# Editing a minibinder against the Tol-pal system-associated acyl-CoA thioesterase

The target is the Tol-pal system-associated acyl-CoA thioesterase from Pseudomonadota.

Target sequence: MSAGTWFEHRLRVYYEDTDCGGVVYYANYLKFLERGRTEALHALGLTLNGLEGRGLVFVVHRIEVDYLRSAKLEDDLIVRSRCRVEGRLRLRFEQEIQRGDEVLIRAQVRLATVDPQTLKPTRIPPDIMAILGAGAPIDP

Starting binder sequence: GRSVFFAESAAEAYEYQRELFSNGLVRQVLEEAFRVAARYSRQTGEPMRLTADFDARVIQVFFARTNREIVRYRFSADGKRVEVTRN

This is the structural model for those sequences.
């Protein structure tokens, strides 16, 4: 029933991502998730710079992350993300980080829409609402 | 969408919540919460849940299967102090 399409972003774990125990720092999973969200928006034809130029930035106001298994150096990961608009002021992303078919991380990320100059909530413009609701742009 | 710590990953979030998250305390507490989750995951083999609710100003770590709270970090309104509750 989700309106959004799953978008996949591939990445590899490097030394800089790991602690002295050889596993990814838990905080770095949030960086992987953020890259996944940014790339999902890009696939819809939306850029963070373009949105900011229209007075619109997304601010995380709630994150829930389930850490199921660790990622390790040189793992190839897939960050799966799908977006849903909630009202006129909010987005929700459902996300997973997978290694092959194994899910390592599940996440729910709730974002509010904010004007970067005033730092007040702002509505998602109708054209952007249509793009987010459709899941993918039809034409460039 | 960016916050200091979550949207845009390590990229410095815009200053749109900077009074709340511009100091190092929130960042330090978030990193500590992740370290707690990692430690319990290694010691117990259990999946862990971390939540960060910036409207309520609380970061929590739970055992994901039971939703049993391990630690809670609640920030003052100005973000300069934190109360820690461990279970």
């Amino acid at each position: 029933m989700s309106a959004g399409t799953w978008f996949e972003h591939r990445l590899r774990v490097y030394y800089e991502d790991t602690d002295c125990g050889g596993v990814v720092y838990y905080a770095n999973y949030l960086k992987f998730l953020e890259r996944g969200r940014t790339e999902a928006l890009h696939a819809l034809g939306l850029t963070l710079n373009g949105l900011e130029g229209r007075g619109l930035v997304f601010v995380v106001h709630r994150i829930e992350v389930d850490y199921l298994r660790s990622a390790k150096l040189e793992d190839d990961l897939i960050v799966r993300s799908r977006c849903r608009v909630e009202g006129r002021l909010r987005l929700r992303f459902e996300q997973e980080i997978q290694r092959g078919d194994e899910v390592l991380i599940r996440a729910q990320v709730r974002l509010a829409t904010v004007d970067p100059q005033t730092l007040k909530p702002t509505r998602i413009p109708p054209d952007i609402m249509a793009i987010l609701g459709a899941g993918a742009p039809i034409d460039p | 969408g960016r916050s200091v710590f979550f949207a845009e990953s390590a990229a410095e979030a815009y200053e749109y919540q900077r009074e709340l998250f511009s100091n190092g305390l929130v960042r330090q507490v978030l990193e500590e919460a992740f370290r707690v989750a990692a430690r319990y995951s290694r010691q117990t083999g259990e999946p862990m849940r971390l939540t960060a609710d910036f409207d309520a100003r609380v970061i929590q770590v739970f055992f994901a299967r039971t939703n049993r709270e391990i630690v809670r970090y609640r920030f003052s309104a100005d973000g300069k102090r934190v109360e820690v509750t461990r279970n």

Every structure and every effect on binding described here is a computer prediction, not a measurement.

## Ser9Lys/Ala10Gln/Ala38Asp

Ser9Lys/Ala10Gln/Ala38Asp leaves predicted affinity about the same. Binder loop positions 9 and 10 make no steady contact before or after. On the binder's helix, Asp38 keeps alanine's packing against target Tyr26 and adds hydrogen bonds to target Tyr26 and Tyr67. However, the pose shifts and binder Ala37 leaves target Tyr26, which may offset the new bonds. The starting design remains the parent, the design on which the next edits are made.

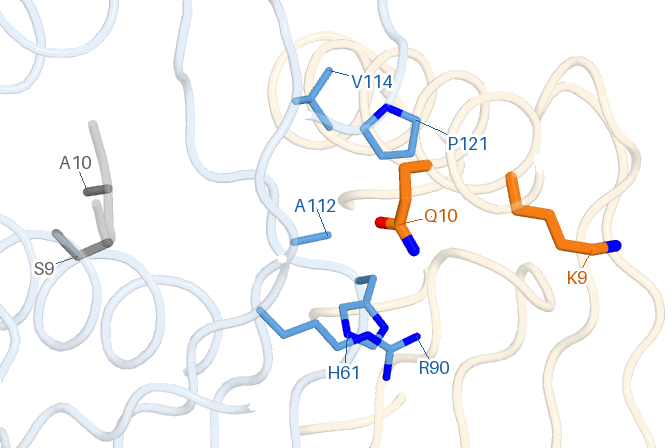
Ser9Lys and Ala10Gln near target His61, Arg90 and Val114, with the old binder overlaid on the new pose, old side chains gray, new ones orange and target residues blue. Dashes in these pictures mark polar contacts in a single prediction; only those that persist from model to model count as bonds in the text.

## Phe6Leu/Met48Arg

With Phe6Leu/Met48Arg, predicted affinity falls. The binder's loop residue Phe6 packs against target Leu30 and Ile63, a contact the smaller leucine does not keep. Arg48, on the binder's strand, retains methionine's backbone hydrogen bond to target Tyr67. The binder settles differently, gaining some contacts but losing others at Phe34, Ala37 and Arg49. Lost hydrophobic packing is a plausible cause, and neither edit is kept.

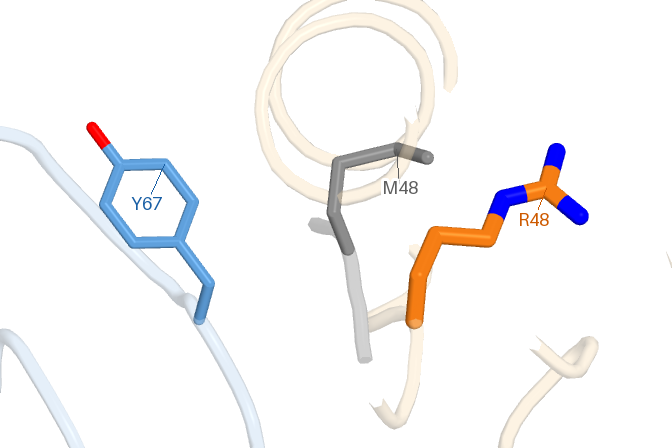
Met48Arg beside target Tyr67.

## Ala13Val/Arg27Glu

The Ala13Val/Arg27Glu variant is predicted to bind better. Neither binder position, 13 in a loop or 27 in the helix, touches the target steadily in either form. As the pose shifts, binder Asp55 gains packing against target His61, while binder Phe34 loses it against target Tyr67. These contacts do not clearly explain the gain. Both edits pass into the new parent.

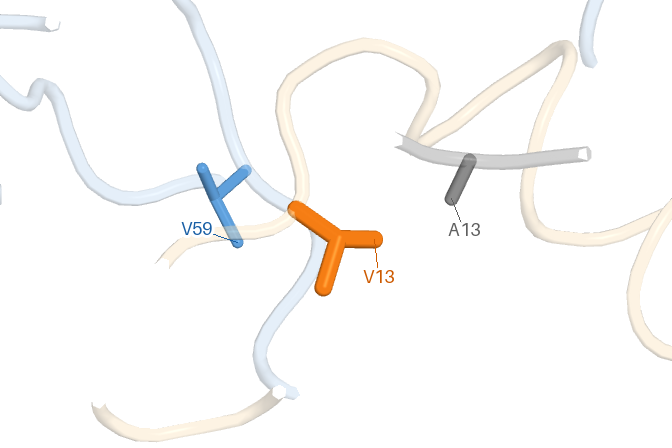
Ala13Val near target Val59, with the old binder overlaid on the new pose.

## Arg18Met/Glu31Gln/Met48Phe

Arg18Met/Glu31Gln/Met48Phe makes little difference to predicted affinity. The binder's Phe48 preserves the backbone bond to target Tyr67 and adds ring packing against target Tyr26 and Tyr67. Binder positions 18 and 31 give up only glancing contacts, with target Leu119 and Ala27 respectively. The extra aromatic packing brings no net benefit in this combination, so the parent stands.

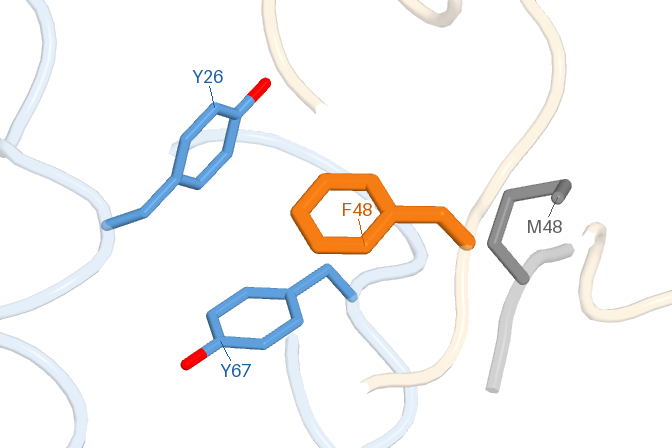
Met48Phe with target Tyr26 and Tyr67.

## Glu12Asp/Leu50Lys/Thr51Ser

After Glu12Asp/Leu50Lys/Thr51Ser, predicted affinity falls sharply. The contacts at these binder positions change little: Lys50 keeps the backbone bond to target Val65, Ser51 still packs on target Glu64, and Asp12 only grazes target Val59. One possibility is that replacing a hydrophobic strand residue with lysine buries a charge, in keeping with the shifted pose. The contacts cannot establish this, and the variant is dropped.

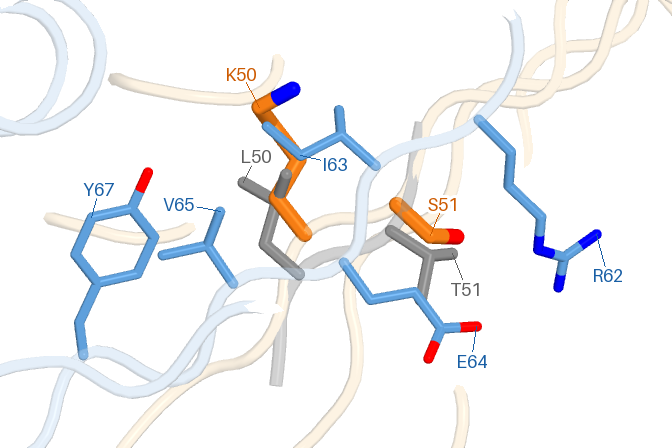
Leu50Lys and Thr51Ser along the target strand from Arg62 to Tyr67.

## Phe34Tyr/Arg35Tyr/Arg49Tyr

Phe34Tyr/Arg35Tyr/Arg49Tyr is predicted to bind far worse, and its position on the target is too uncertain for new contacts to be read. In the parent, binder Phe34 packs on target Tyr26, Ala27 and Leu30, binder Arg35 has no steady partner, and binder Arg49 forms a salt bridge with target Asp66. Tyrosine cannot supply that positive charge, though the helix edits may also contribute. The parent is retained.

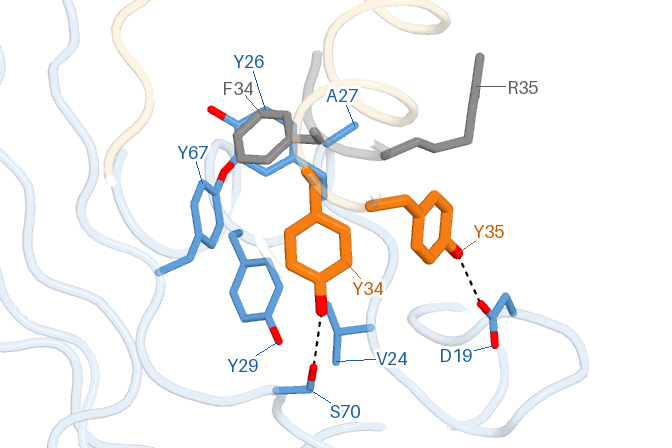
Phe34Tyr and Arg35Tyr near target Tyr26, Ala27, Tyr29 and Tyr67.

## Glu8Ala/Ala38Leu/Asp55Ser

For Glu8Ala/Ala38Leu/Asp55Ser, predicted affinity falls. The binder's loop residue Asp55 hydrogen-bonds to and packs against target His61, whereas the shorter serine only brushes it. Binder position 38 exchanges target Tyr26 for Tyr67, and binder Ala8 gains a backbone hydrogen bond to target Arg90. The weakened histidine contact may outweigh these gains. None of the edits is adopted.

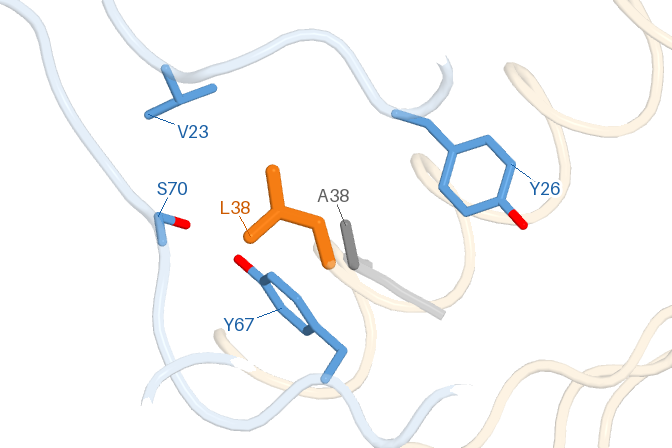
Ala38Leu near target Tyr26 and Tyr67.

## Tyr16Met/Pro47Met/Arg49Lys

Tyr16Met/Pro47Met/Arg49Lys brings a large fall in predicted affinity. Binder position 16 stays out of contact, and binder Met47 adds target Asp66 to proline's packing on target Leu68. The binder's Lys49 keeps a positive charge yet loses the salt bridge to target Asp66. This suggests that arginine's reach and broad guanidinium group matter as well as its charge. The parent is unchanged.

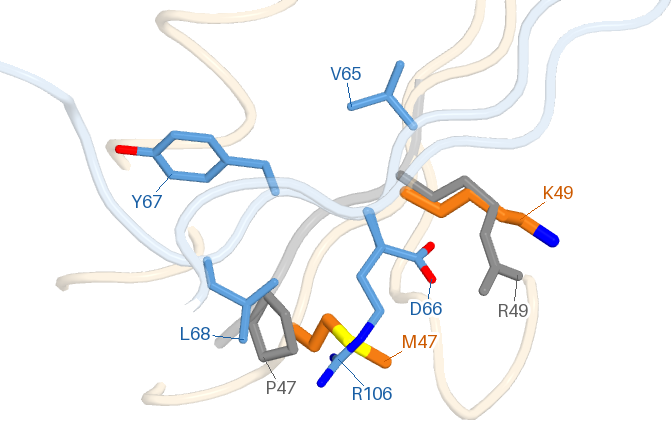
Arg49Lys and Pro47Met with target Val65, Asp66, Tyr67 and Leu68.

## Glu8Ala/Arg49Tyr/Asp53Pro

The Glu8Ala/Arg49Tyr/Asp53Pro variant is predicted to bind much worse, with no reliable placement on the target. Binder Glu8 has no steady contact to lose, but the other edits remove the charges that pair binder Arg49 with target Asp66 and binder Asp53 with target Arg62. Proline also lacks a backbone amide hydrogen and may distort the binder's strand. The variant is set aside.

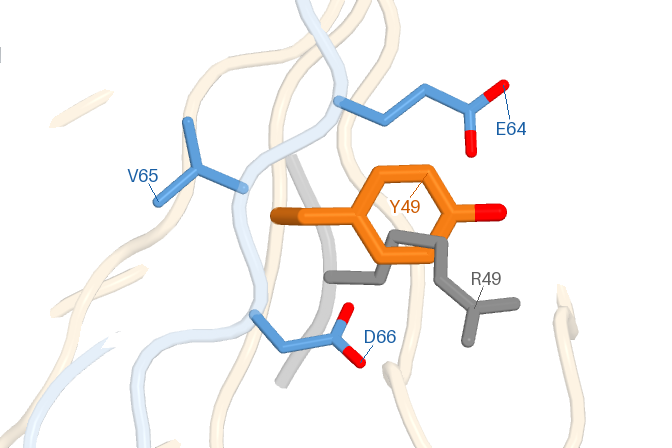
Arg49Tyr near target Glu64, Val65 and Asp66, with the variant overlaid on the parent's pose.

## Glu8Asp/Arg49Met

With Glu8Asp/Arg49Met, predicted affinity falls steeply. Binder position 8 remains acidic and without steady contact, making position 49 the likelier cause. Methionine is long but uncharged, and it only skims target Val65 and Asp66 where arginine forms a salt bridge. The pose moves, and binder Pro47 comes away from target Leu68. The parent stays.

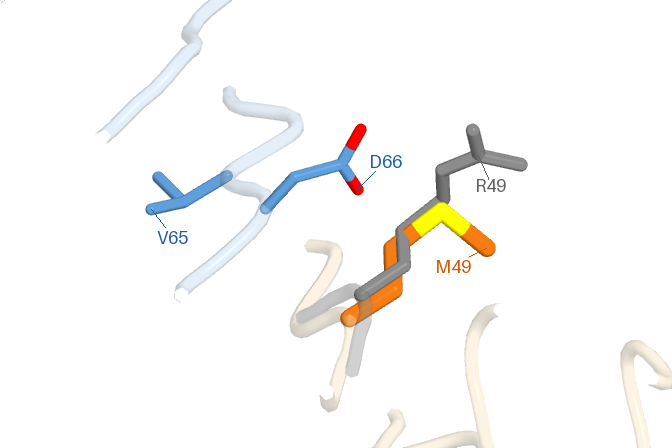
Arg49Met beside target Val65 and Asp66.

## Phe5Gly/Arg42Lys

Phe5Gly/Arg42Lys is predicted to bind worse. Neither the binder's loop position 5 nor its helix position 42 holds a steady contact before or after. Elsewhere, binder Phe34 loses target Ala27 while some new packing appears, so the contacts offer no clear explanation. Glycine may loosen the binder's own structure. Both edits are discarded.

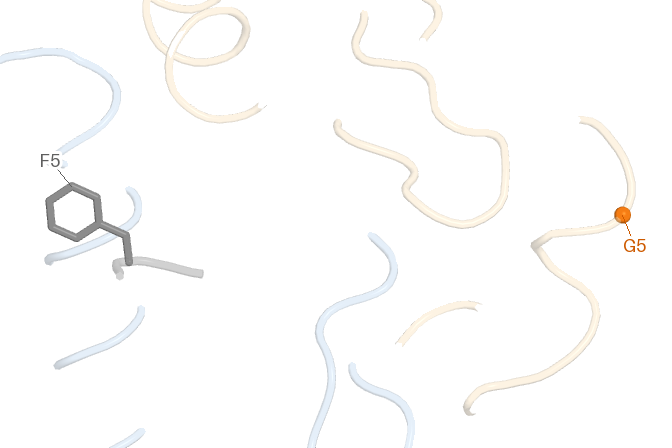
Phe5Gly, with the old binder overlaid on the new pose and no target residue close enough to draw.

## Phe5Met/Thr51Asp

Under Phe5Met/Thr51Asp, predicted affinity holds roughly steady. The binder's Asp51 keeps threonine's packing on target Glu64 and gains a salt bridge with target Arg62, but it also puts a negative charge beside that glutamate. Attraction and repulsion may cancel. Binder Met5 makes only faint contact with target Leu30, Val60 and Ile63. The parent is kept.

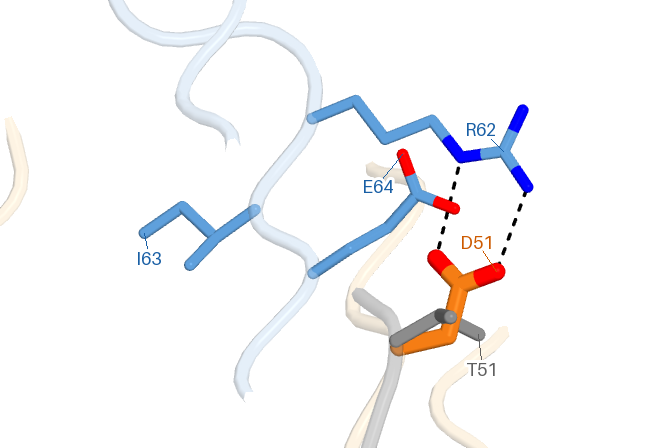
Thr51Asp with target Arg62, Ile63 and Glu64.

## Phe34Glu/Ala38Leu/Thr51Val

With Phe34Glu/Ala38Leu/Thr51Val, predicted affinity rises. The binder's Glu34 gives up phenylalanine's contact with target Tyr26, but packs against target Ala27, Tyr29, Leu30 and Tyr67. It also hydrogen-bonds to target Tyr67 and to the backbone of target Asn28, Tyr29 and Leu30. These last residues lie at the start of a helix, where free backbone amides typically welcome a carboxylate.

Binder Leu38 moves from alanine's partner, target Tyr26, to target Tyr25, Tyr29 and Tyr67. Binder Val51 still packs on target Glu64, and its branched shape suits a strand. Binder Ala37 and Leu50 also gain packing on target Tyr67, although binder Pro47 loses target Leu68. No single edit can take the credit, and Ala38Leu appeared earlier in a variant predicted to bind worse, so its companions evidently matter. This variant becomes the parent.

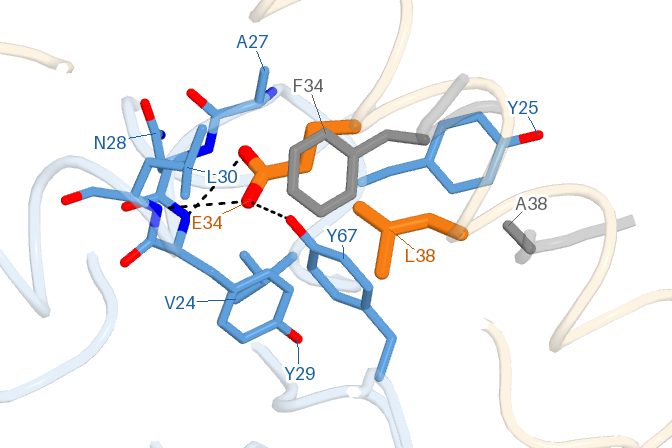
Phe34Glu and Ala38Leu with target Tyr25, Ala27, Asn28, Tyr29, Leu30 and Tyr67.

## Phe6Trp/Tyr14His

Phe6Trp/Tyr14His leaves predicted affinity essentially level. Binder Phe6 has no steady contact in this parent, and the larger tryptophan reaches target Val60 and Ile63. Meanwhile, binder His14 trades tyrosine's packing on target Val59 and Leu119 for target Val114. Gains and losses in these loop contacts may balance, and the edits are not carried forward.

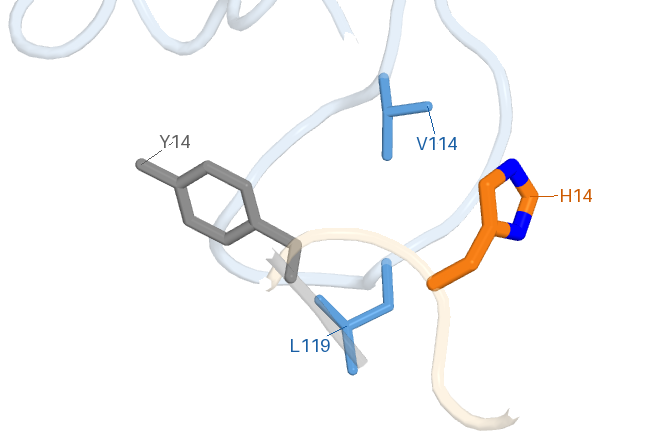
Tyr14His near target Val114 and Leu119, with the old binder overlaid on the new pose.

## Glu15Leu/Pro47Tyr/Asp53Tyr

The Glu15Leu/Pro47Tyr/Asp53Tyr variant is predicted to bind far worse. Binder Leu15 keeps the packing on target Leu119, and binder Tyr47 makes firmer contact with target Leu68. On the binder's strand, Tyr53 packs against and hydrogen-bonds to target Arg62, but cannot reproduce aspartate's salt bridge. Binder Asp55 also loses its hydrogen bond to target His61. These polar losses probably outweigh the added packing, and the parent stands.

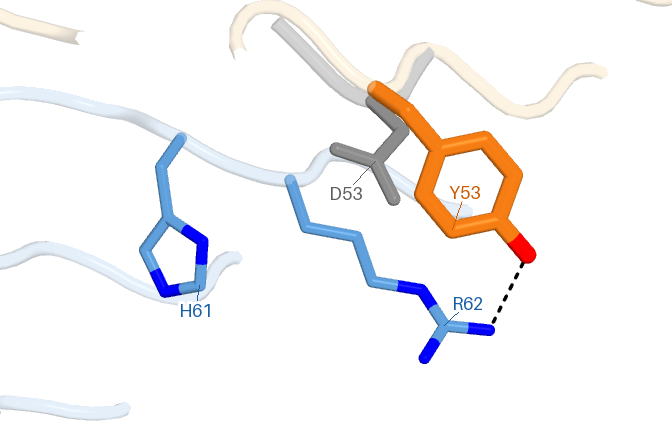
Asp53Tyr with target His61 and Arg62.

## Phe6Tyr/Ala37Ile

Following Phe6Tyr/Ala37Ile, predicted affinity falls. Binder Tyr6 only grazes target Leu89. Binder Ile37 adds target Tyr26 to alanine's contact with target Tyr67, and the pose shifts. Despite new contacts elsewhere, including a salt bridge from binder Arg42 to target Asp19, binder Glu34 loses its packing and backbone bond with target Tyr29. The bulkier isoleucine may push the binder's helix out of position. Neither edit is retained.

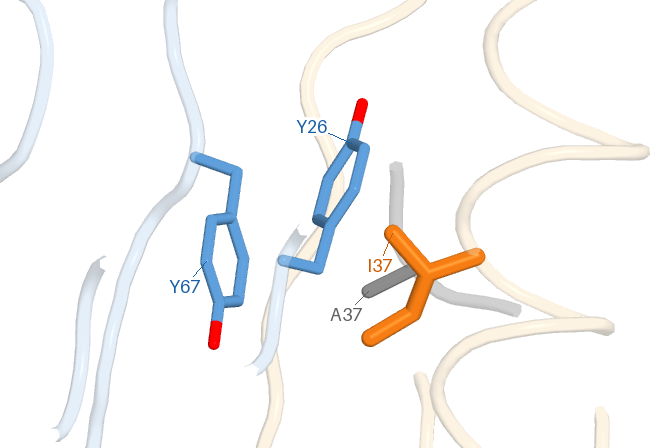
Ala37Ile with target Tyr26 and Tyr67.

## Glu15Lys/Arg49Leu/Phe54Met

Glu15Lys/Arg49Leu/Phe54Met produces a steep fall in predicted affinity. Each edit costs the binder a contact: Lys15 leaves target Leu119, and Leu49 loses the salt bridge to target Asp66. Met54 keeps the backbone bond and packing with target His61, but not phenylalanine's packing on target Val60 and Ile63. The result agrees with the other replacements of binder Arg49, though all three edits may contribute. The parent is unchanged.

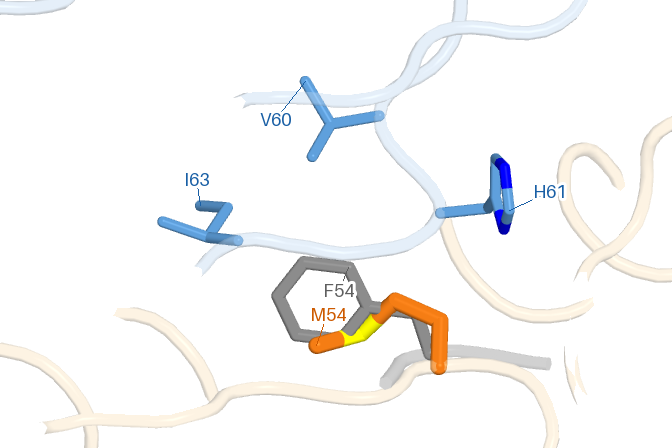
Phe54Met with target Val60, His61 and Ile63.

## Glu8Tyr/Ala64Lys

With Glu8Tyr/Ala64Lys, predicted affinity scarcely moves. Binder position 8 remains without a steady partner. The binder's loop residue Lys64 packs on and forms a salt bridge with target Asp66, which alanine only brushes. That aspartate already pairs with binder Arg49 in the parent, so a further positive charge may add little. The parent is kept.

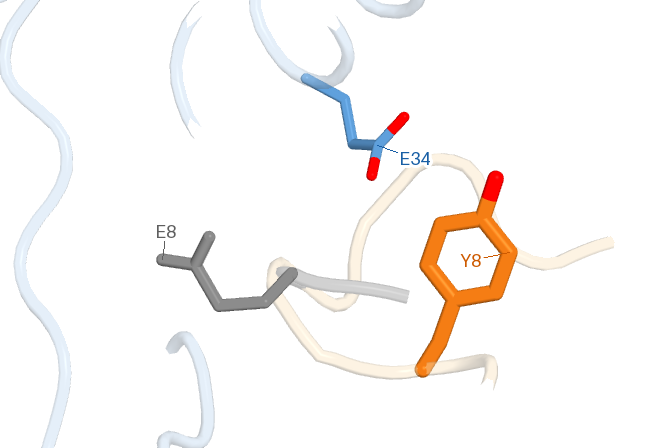
Glu8Tyr near target Glu34, with the old binder overlaid on the new pose.

## The final design and what the target favors

The best design overall combines Ala13Val/Arg27Glu with Phe34Glu/Ala38Leu/Thr51Val. It is predicted to bind far better than the starting design, and its interface is modelled with confidence.

Final binder sequence: GRSVFFAESAAEVYEYQRELFSNGLVEQVLEEAERVALRYSRQTGEPMRLVADFDARVIQVFFARTNREIVRYRFSADGKRVEVTRN

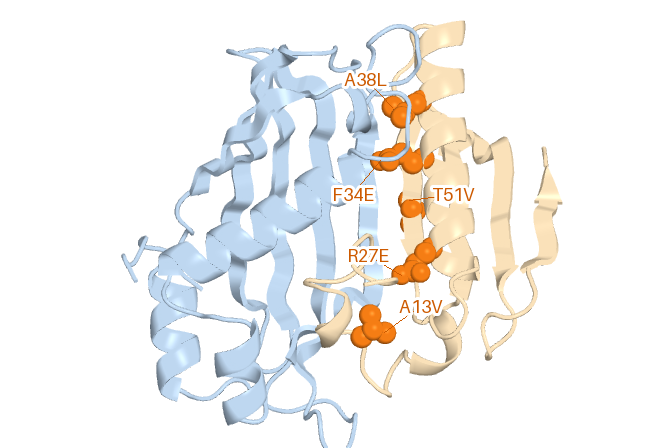
The whole final complex, with the target pale blue, the binder pale orange and side chains that differ from the start as orange spheres.

The predictions favor a binder that pairs with the target's strand, using backbone hydrogen bonds from binder positions 48, 50, 52 and 54 to target Tyr67, Val65, Ile63 and His61. Along this stretch, they favor arginine at binder position 49 opposite target Asp66, aspartate at 53 opposite target Arg62, and aspartate at 55 beside target His61. Hydrophobic side chains complete the fit, with binder Leu50 on target Tyr67 and binder Phe54 on target Val60 and Ile63.

On the binder's helix, the favored combination is glutamate at 34 to meet the backbone of target residues 28 to 30, a small residue at 37, and leucine at 38 among the target's tyrosines. Binder Tyr14 and Glu15 add packing around target Leu119.

The clearest thing to avoid is replacing binder Arg49, since every variant that does so, even with lysine, is predicted to bind far worse. The predictions also disfavor variants that remove the charge at binder position 53, place lysine at 50 or add bulk at 37, although each of these edits comes with others. Extra packing or an extra salt bridge often brings no predicted gain, so preserving the established contacts comes first.